# A nanobody interface on holo-[acyl-carrier-protein] synthase

The starting design is a 123-residue nanobody that rests against a mostly helical surface of holo-[acyl-carrier-protein] synthase from unclassified Gammaproteobacteria. All structures and outcomes here are computational predictions, untested by experiment. Residues are numbered sequentially along each chain, without an antibody numbering scheme.

Target sequence: MIYGIGSDIVKISRIKKIFDIYSDNFAIRILLKEELIKFYESNNKVRFLAMRFAAKEAIVKAMGTGLSKGIWLKDIGIDQDDKGKPFVIFSDKGMKIKESLGIGSSYISLSDDDGLVVAFSVLMSLGKR

Starting nanobody: QVQLVESGGGLVQAGGSLRLSCAASESLSGFDVVGWFRQAPGPEREFVATIRWSDGIAYYRNSVKGRFTISRDNAKNTVYLQMNNMKPEDTAVYYCAAILLLDLRLLELRIYWGQGTQVTVSS

Predicted structure:
Amino acid sequence: MIYGIGSDIVKISRIKKIFDIYSDNFAIRILLKEELIKFYESNNKVRFLAMRFAAKEAIVKAMGTGLSKGIWLKDIGIDQDDKGKPFVIFSDKGMKIKESLGIGSSYISLSDDDGLVVAFSVLMSLGKR
Amino acid sequence: QVQLVESGGGLVQAGGSLRLSCAASESLSGFDVVGWFRQAPGPEREFVATIRWSDGIAYYRNSVKGRFTISRDNAKNTVYLQMNNMKPEDTAVYYCAAILLLDLRLLELRIYWGQGTQVTVSS
């Protein structure tokens, strides 16, 4: 059973504006520790951040919590398996919130073209929910 | 509301140096980032150099790295830009800016600009 769905569209140029001014400080404010390691290694840091920002926003929308004080962009992350497929990771706090909401499997899909990033998320209910 | 006043602009020969100053009307400790932007003929102001006010860490546009140095004097609420080995492409109006990130999710900045100072690099 689907718990929720979410989508987000991000202009890469908006991320570039912030990154030019704040540099790594912006990344530190939105990325999990695991994501920061990959961010520092990335050859296109602005695109990396735009992809992660869109994905995190899509997942927050799919959780249906809005901007509640329970979850922040830093609590949701994206990693890749050995085939390059993206999957969702959570901070310890994010995991507790996910479990309290009855969310099981989490799916994310990303695409970018012509300076835009699109993200889609599907969150499944845990068990019957 | 903070007011920013730039000084030190002018005409310089290629390879020369200038030092810009930006004096703030009040403490800058409430801002995330303070720094310098520039506008050549065209629609956009471009980032030049900034200081993160909490710890003094500086960030530079790649084209000015090694040539420009940003610094600050917290007690005087003043930010400086030392510009060395200047090139004709550095010709622009230079603006001081004090910046807050108001909303992380909306990517919303609040920027307070100075009135600008002309810098011209002759060949």

In CDR3, L104 and L107 cover a nonpolar patch around target F26, R105 forms a salt bridge with target E57, and the L106 backbone hydrogen-bonds to target R14. CDR1, CDR2 and the framework join CDR3 in surrounding target D20 to S23. Each variant is compared with its parent, the best design so far. Changes are always in the nanobody, and target residues are marked as such.

## Around target Y22 and F26

The variant combining D32Y and L100F is predicted to bind far worse. In the parent, D32 of CDR1 hydrogen-bonds to target Y22, which L100 of CDR3 only grazes. The variant has no reliable placement on the target, so neither new ring can be singled out.

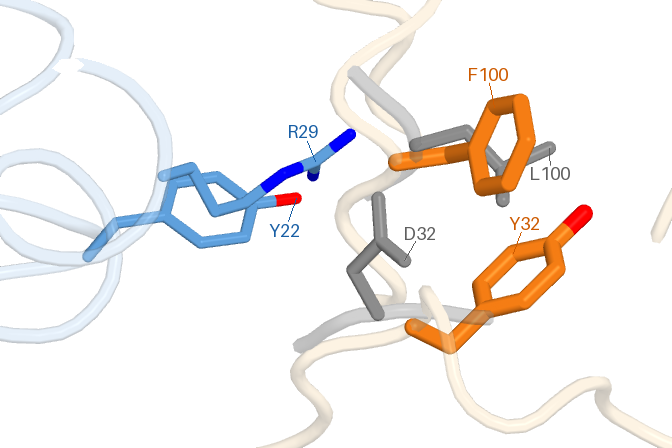
D32Y and L100F near target Y22 and R29, with old side chains gray, new ones orange and target residues blue. Only one of the repeated predictions is pictured each time, with dashes for its possible hydrogen bonds; the text follows the consensus of the predictions, so the two can differ.

L101M, in CDR3, is computed to be favorable and is carried forward. Like leucine, methionine lies against target Y22 and hydrogen-bonds to it through the backbone. These unchanged contacts do not explain the gain, though a flexible, unbranched chain may fit the ring more easily.

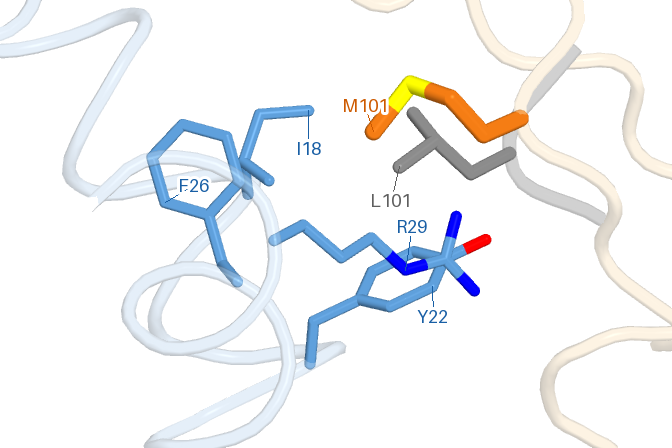
L101M with target I18, Y22, F26 and R29.

L104I leaves predicted binding about the same and is not retained. Isoleucine still touches target F26 and I30 but exchanges target L73 for R29, suggesting that either isomer suits this patch.

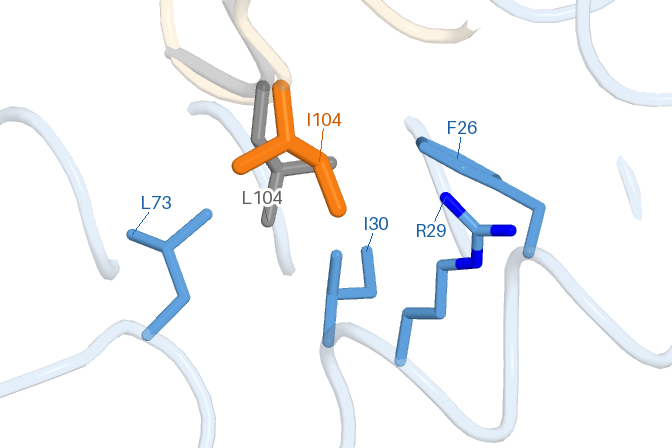
L104I with target F26, R29, I30 and L73.

## CDR3 and the CDR2 flank

With L100N and L106R, the nanobody is predicted to bind better, and both join the parent. Position 100 still only brushes target Y22, and position 106 keeps its backbone hydrogen bond to target R14. Neither leucine side chain was doing much at the interface, so polar replacements may suit these sites, but the contacts identify no source for the gain.

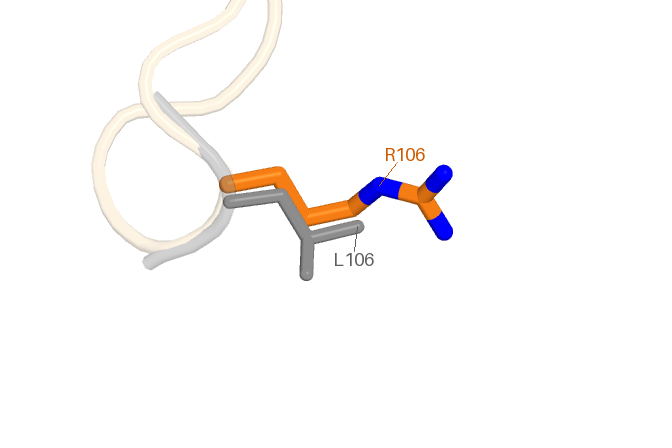
L106R, with no target residue close enough to be drawn.

Pairing T50L with L109I is computed to be neutral, and the parent stands. L50 in CDR2 trades a hydrogen bond to the target I21 backbone for nonpolar contact, while Y59 gains a bond to that backbone, perhaps compensating. I109 retains target I18 but loses Y22. A salt bridge that the parent makes between D32 and target R29 also disappears.

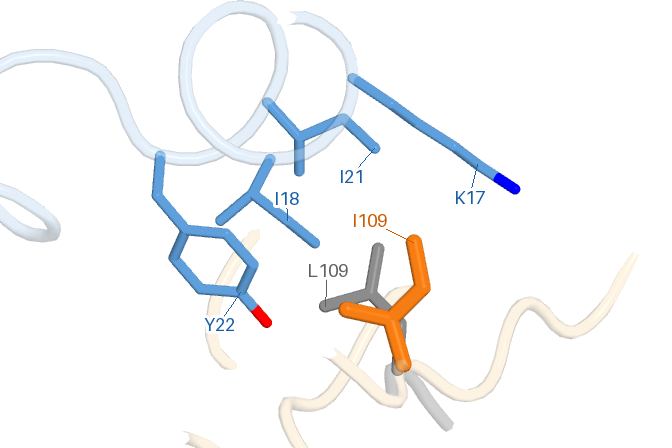
L109I with target K17, I18, I21 and Y22.

L104R is computed to be strongly unfavorable. Arginine gives up leucine's contacts with target F26 and I30 and sits beside target R29, while L107 loses target I15. Lost nonpolar burial and repulsion between the positive charges probably both contribute.

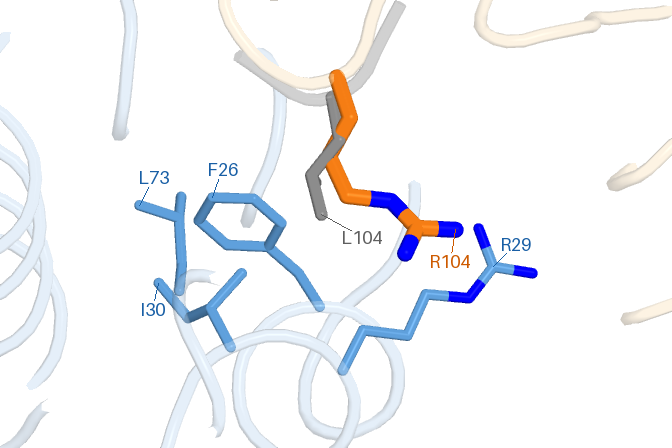
L104R with target F26, R29, I30 and L73.

A variant carrying R52T, D55G, D103N and L104I is predicted to bind better and becomes the parent. In CDR2, T52 drops arginine's contact with target N25, and positions 55 and 103 have no steady target contact before or after. I104 adds target R29, and framework F47 gains target I21 as V33 and I99 lose it. L104I was neutral alone in an earlier parent, so the other changes may matter, but none is isolated.

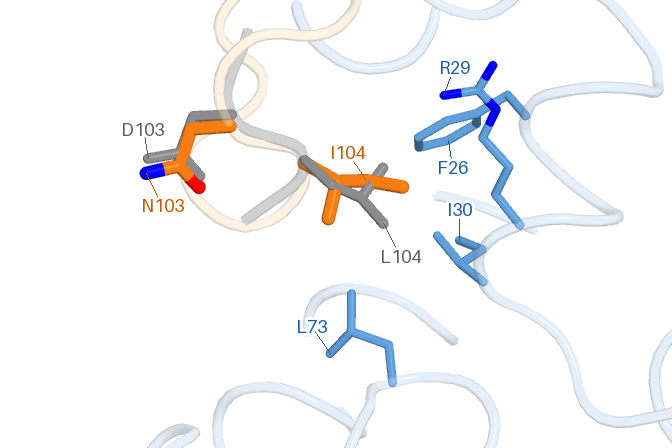
L104I and D103N with target F26, R29, I30 and L73.

## CDR3 on the helical surface

Together, T50L, M101Y, I104M and L107E are predicted to make binding far worse. No dependable binding mode emerges. The parent's L107 nestles among target R14, I15, F26 and F53, where glutamate could be costly to bury, although any of the four changes may contribute.

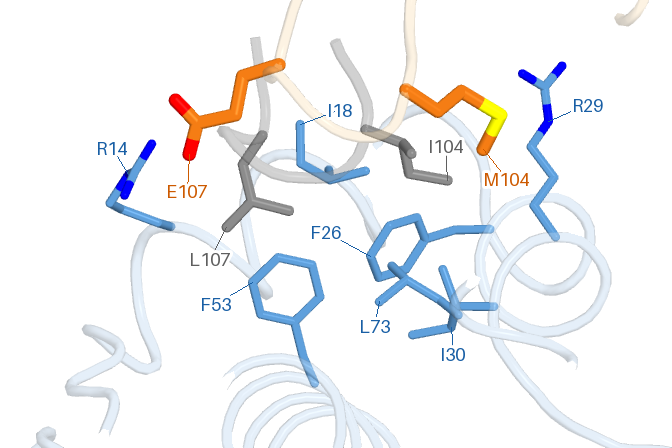
I104M and L107E, laid onto the parent's pose, with target R14, I18, F26, R29, I30, F53 and L73.

The pair I104V and L107N is also computed to be highly unfavorable. The shorter valine only skims target F26 and I30. N107 hydrogen-bonds to target R14 and touches I18 but leaves target I15, F26 and F53, and R106 loses its backbone bond. One new polar contact apparently cannot repay these losses.

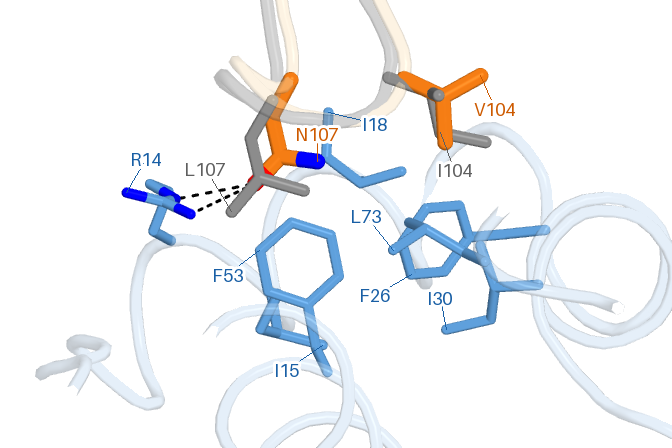
L107N and I104V with target R14, I15, I18, F26, I30, F53 and L73.

Predicted binding is far worse with Y59S, M101V, R106K and L107R. R107 loses target I15 and F26 and brings its charge close to target R14. V101 and K106 preserve their backbone bonds, but V101 no longer lies against target Y22 and F26. S59 in CDR2 exchanges contact with target Y22 and S23 for a bond to the target D20 backbone. Thinner nonpolar coverage and repulsion are plausible causes.

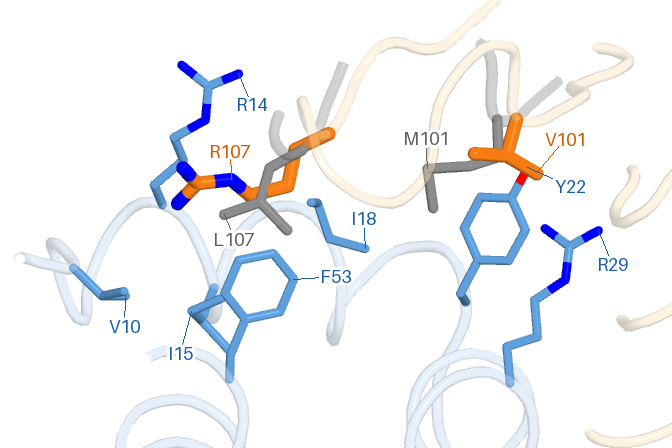
L107R and M101V with target V10, R14, I15, I18, Y22, R29 and F53.

M101P alone is predicted to bind far worse. Methionine's contacts with target Y22 and F26 vanish along with the backbone hydrogen bond, and I104 loses target F26. Proline lacks an amide hydrogen and restricts the backbone, so it probably reshapes the loop.

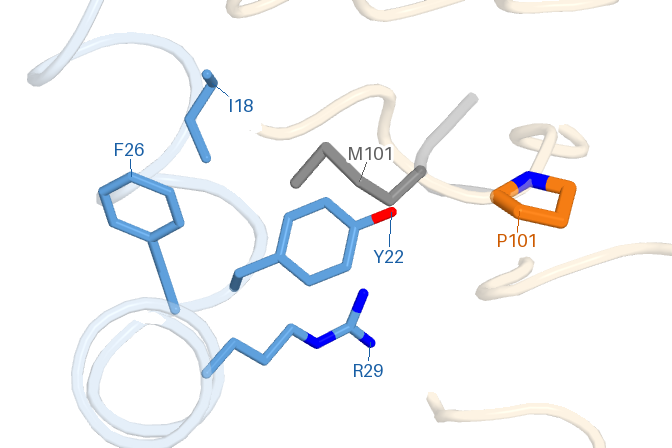
M101P with target I18, Y22, F26 and R29.

## The charged contacts and the rim around target I21

Combining D32Q, Y59R, R105V and L109T is computed to be very unfavorable. The variant cannot be positioned with confidence. It removes the charges behind two salt bridges, D32 to target R29 and R105 to target E57, and replaces two side chains flanking target Y22, so the cause is unresolved.

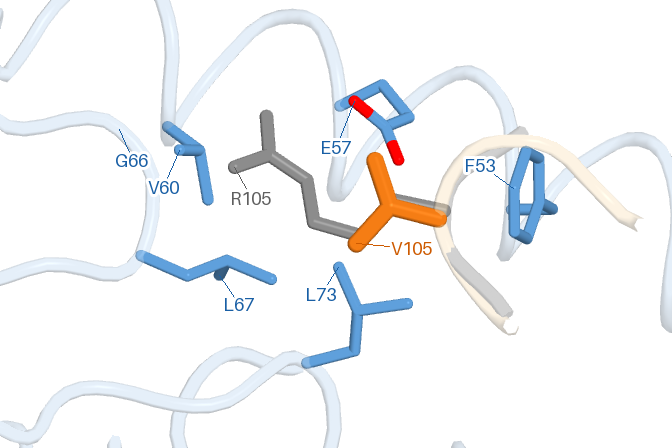
R105V with target F53, E57, V60, G66, L67 and L73.

The variant with D32V, Y59V, I99T and L109S is predicted to bind far worse. V32 still touches target Y22 but forfeits both its hydrogen bond and its salt bridge. V59 leaves target Y22, S109 loses target I18, and F47 and T50 release target D20 and I21. A new hydrogen bond from T99 to target Y22 seems insufficient to offset this.

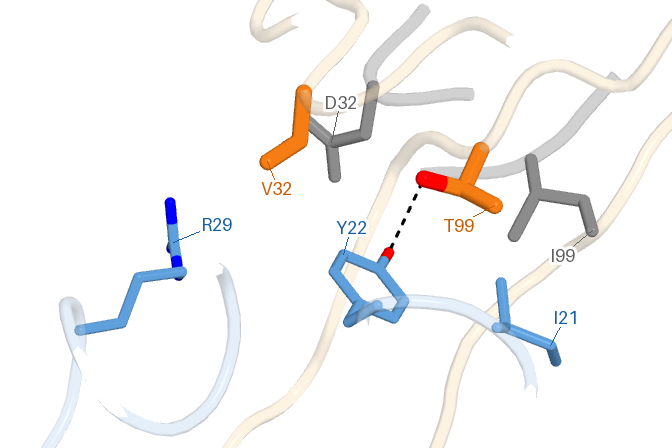
D32V and I99T with target I21, Y22 and R29.

N100G with L109E is computed to be strongly unfavorable. Position 100 remains marginal, while glutamate scarcely reaches target I18 and Y22, which leucine covered. D32 also loses its hydrogen bond to target Y22. A carboxylate probably suits this nonpolar site poorly.

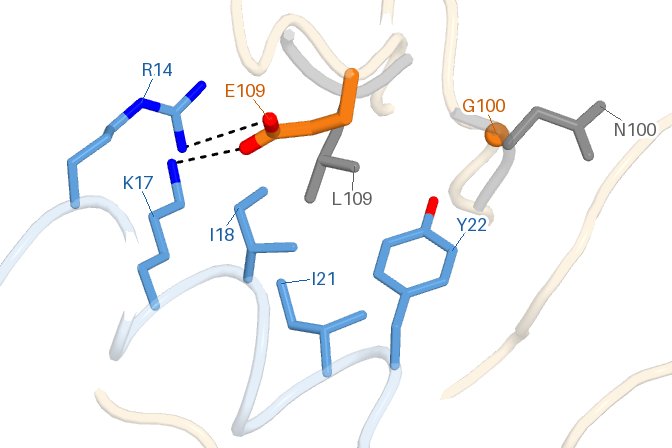
L109E and N100G with target R14, K17, I18, I21 and Y22.

T50K is predicted to bind worse. Lysine keeps threonine's bond to the target I21 backbone and adds bonds to target D20 and S23, but F47 loses target D20 and I21. The long, charged chain may displace more useful contact than it supplies.

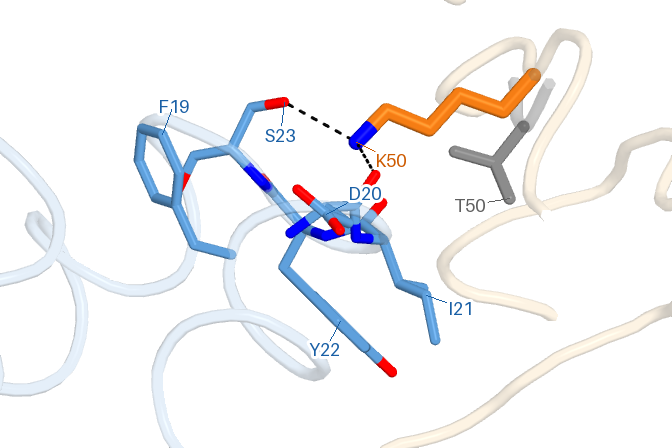
T50K with target F19, D20, I21, Y22 and S23.

On its own, N100G is computed to be unfavorable. Both residues only graze target Y22, and I99 even gains target I21, so contacts do not explain the loss. Glycine may loosen CDR3. The larger penalty when L109E is included suggests that glutamate carries its own cost.

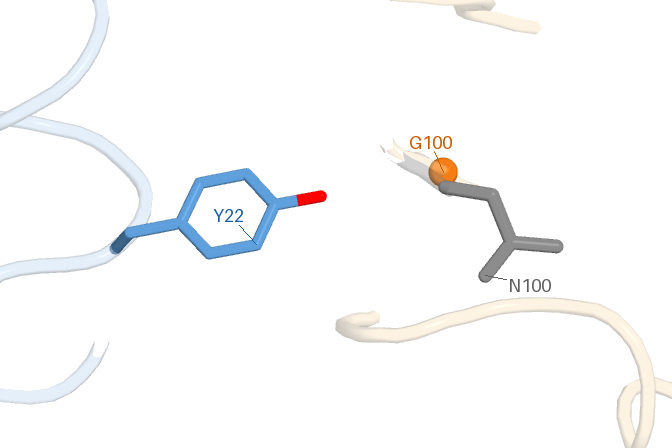
N100G with target Y22.

## The complete interface

The best design carries R52T, D55G, L100N, L101M, D103N, L104I and L106R. It has a confidently modelled interface and is predicted to bind far better than the starting nanobody.

Final nanobody: QVQLVESGGGLVQAGGSLRLSCAASESLSGFDVVGWFRQAPGPEREFVATITWSGGIAYYRNSVKGRFTISRDNAKNTVYLQMNNMKPEDTAVYYCAAINMLNIRRLELRIYWGQGTQVTVSS

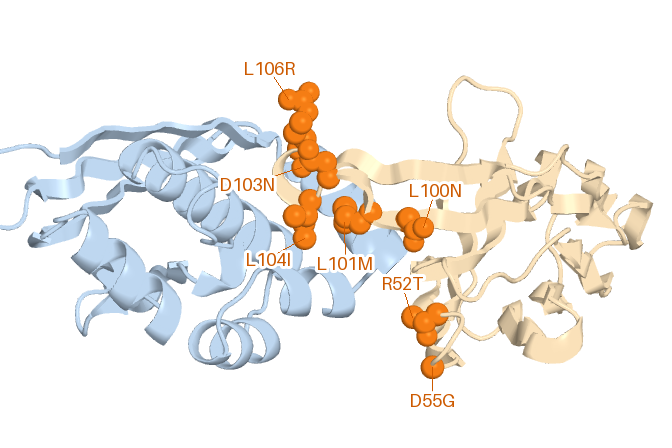
The final complex, with the target pale blue, the nanobody pale orange and side chains that differ from the start as orange spheres.

The predictions favor nonpolar side chains over target I15, I18, Y22, F26, I30 and F53: methionine at nanobody position 101, leucine or isoleucine at 104, and leucine at 107 and 109. Around them, the best design keeps D32 for target Y22 and R29, R105 for target E57, and F47, T50 and Y59 along target D20 to S23. Positions 100 and 106 accept polar side chains, with backbone doing the bonding at 106.

The predictions disfavor arginine at 104, proline at 101, glycine at 100 and lysine at 50. Polar or charged residues at 107 and 109 also appear best avoided, although that evidence, like the support for D32, Y59 and R105, comes from combined changes. Extra hydrogen bonds seem a poor trade when they cost nonpolar contact.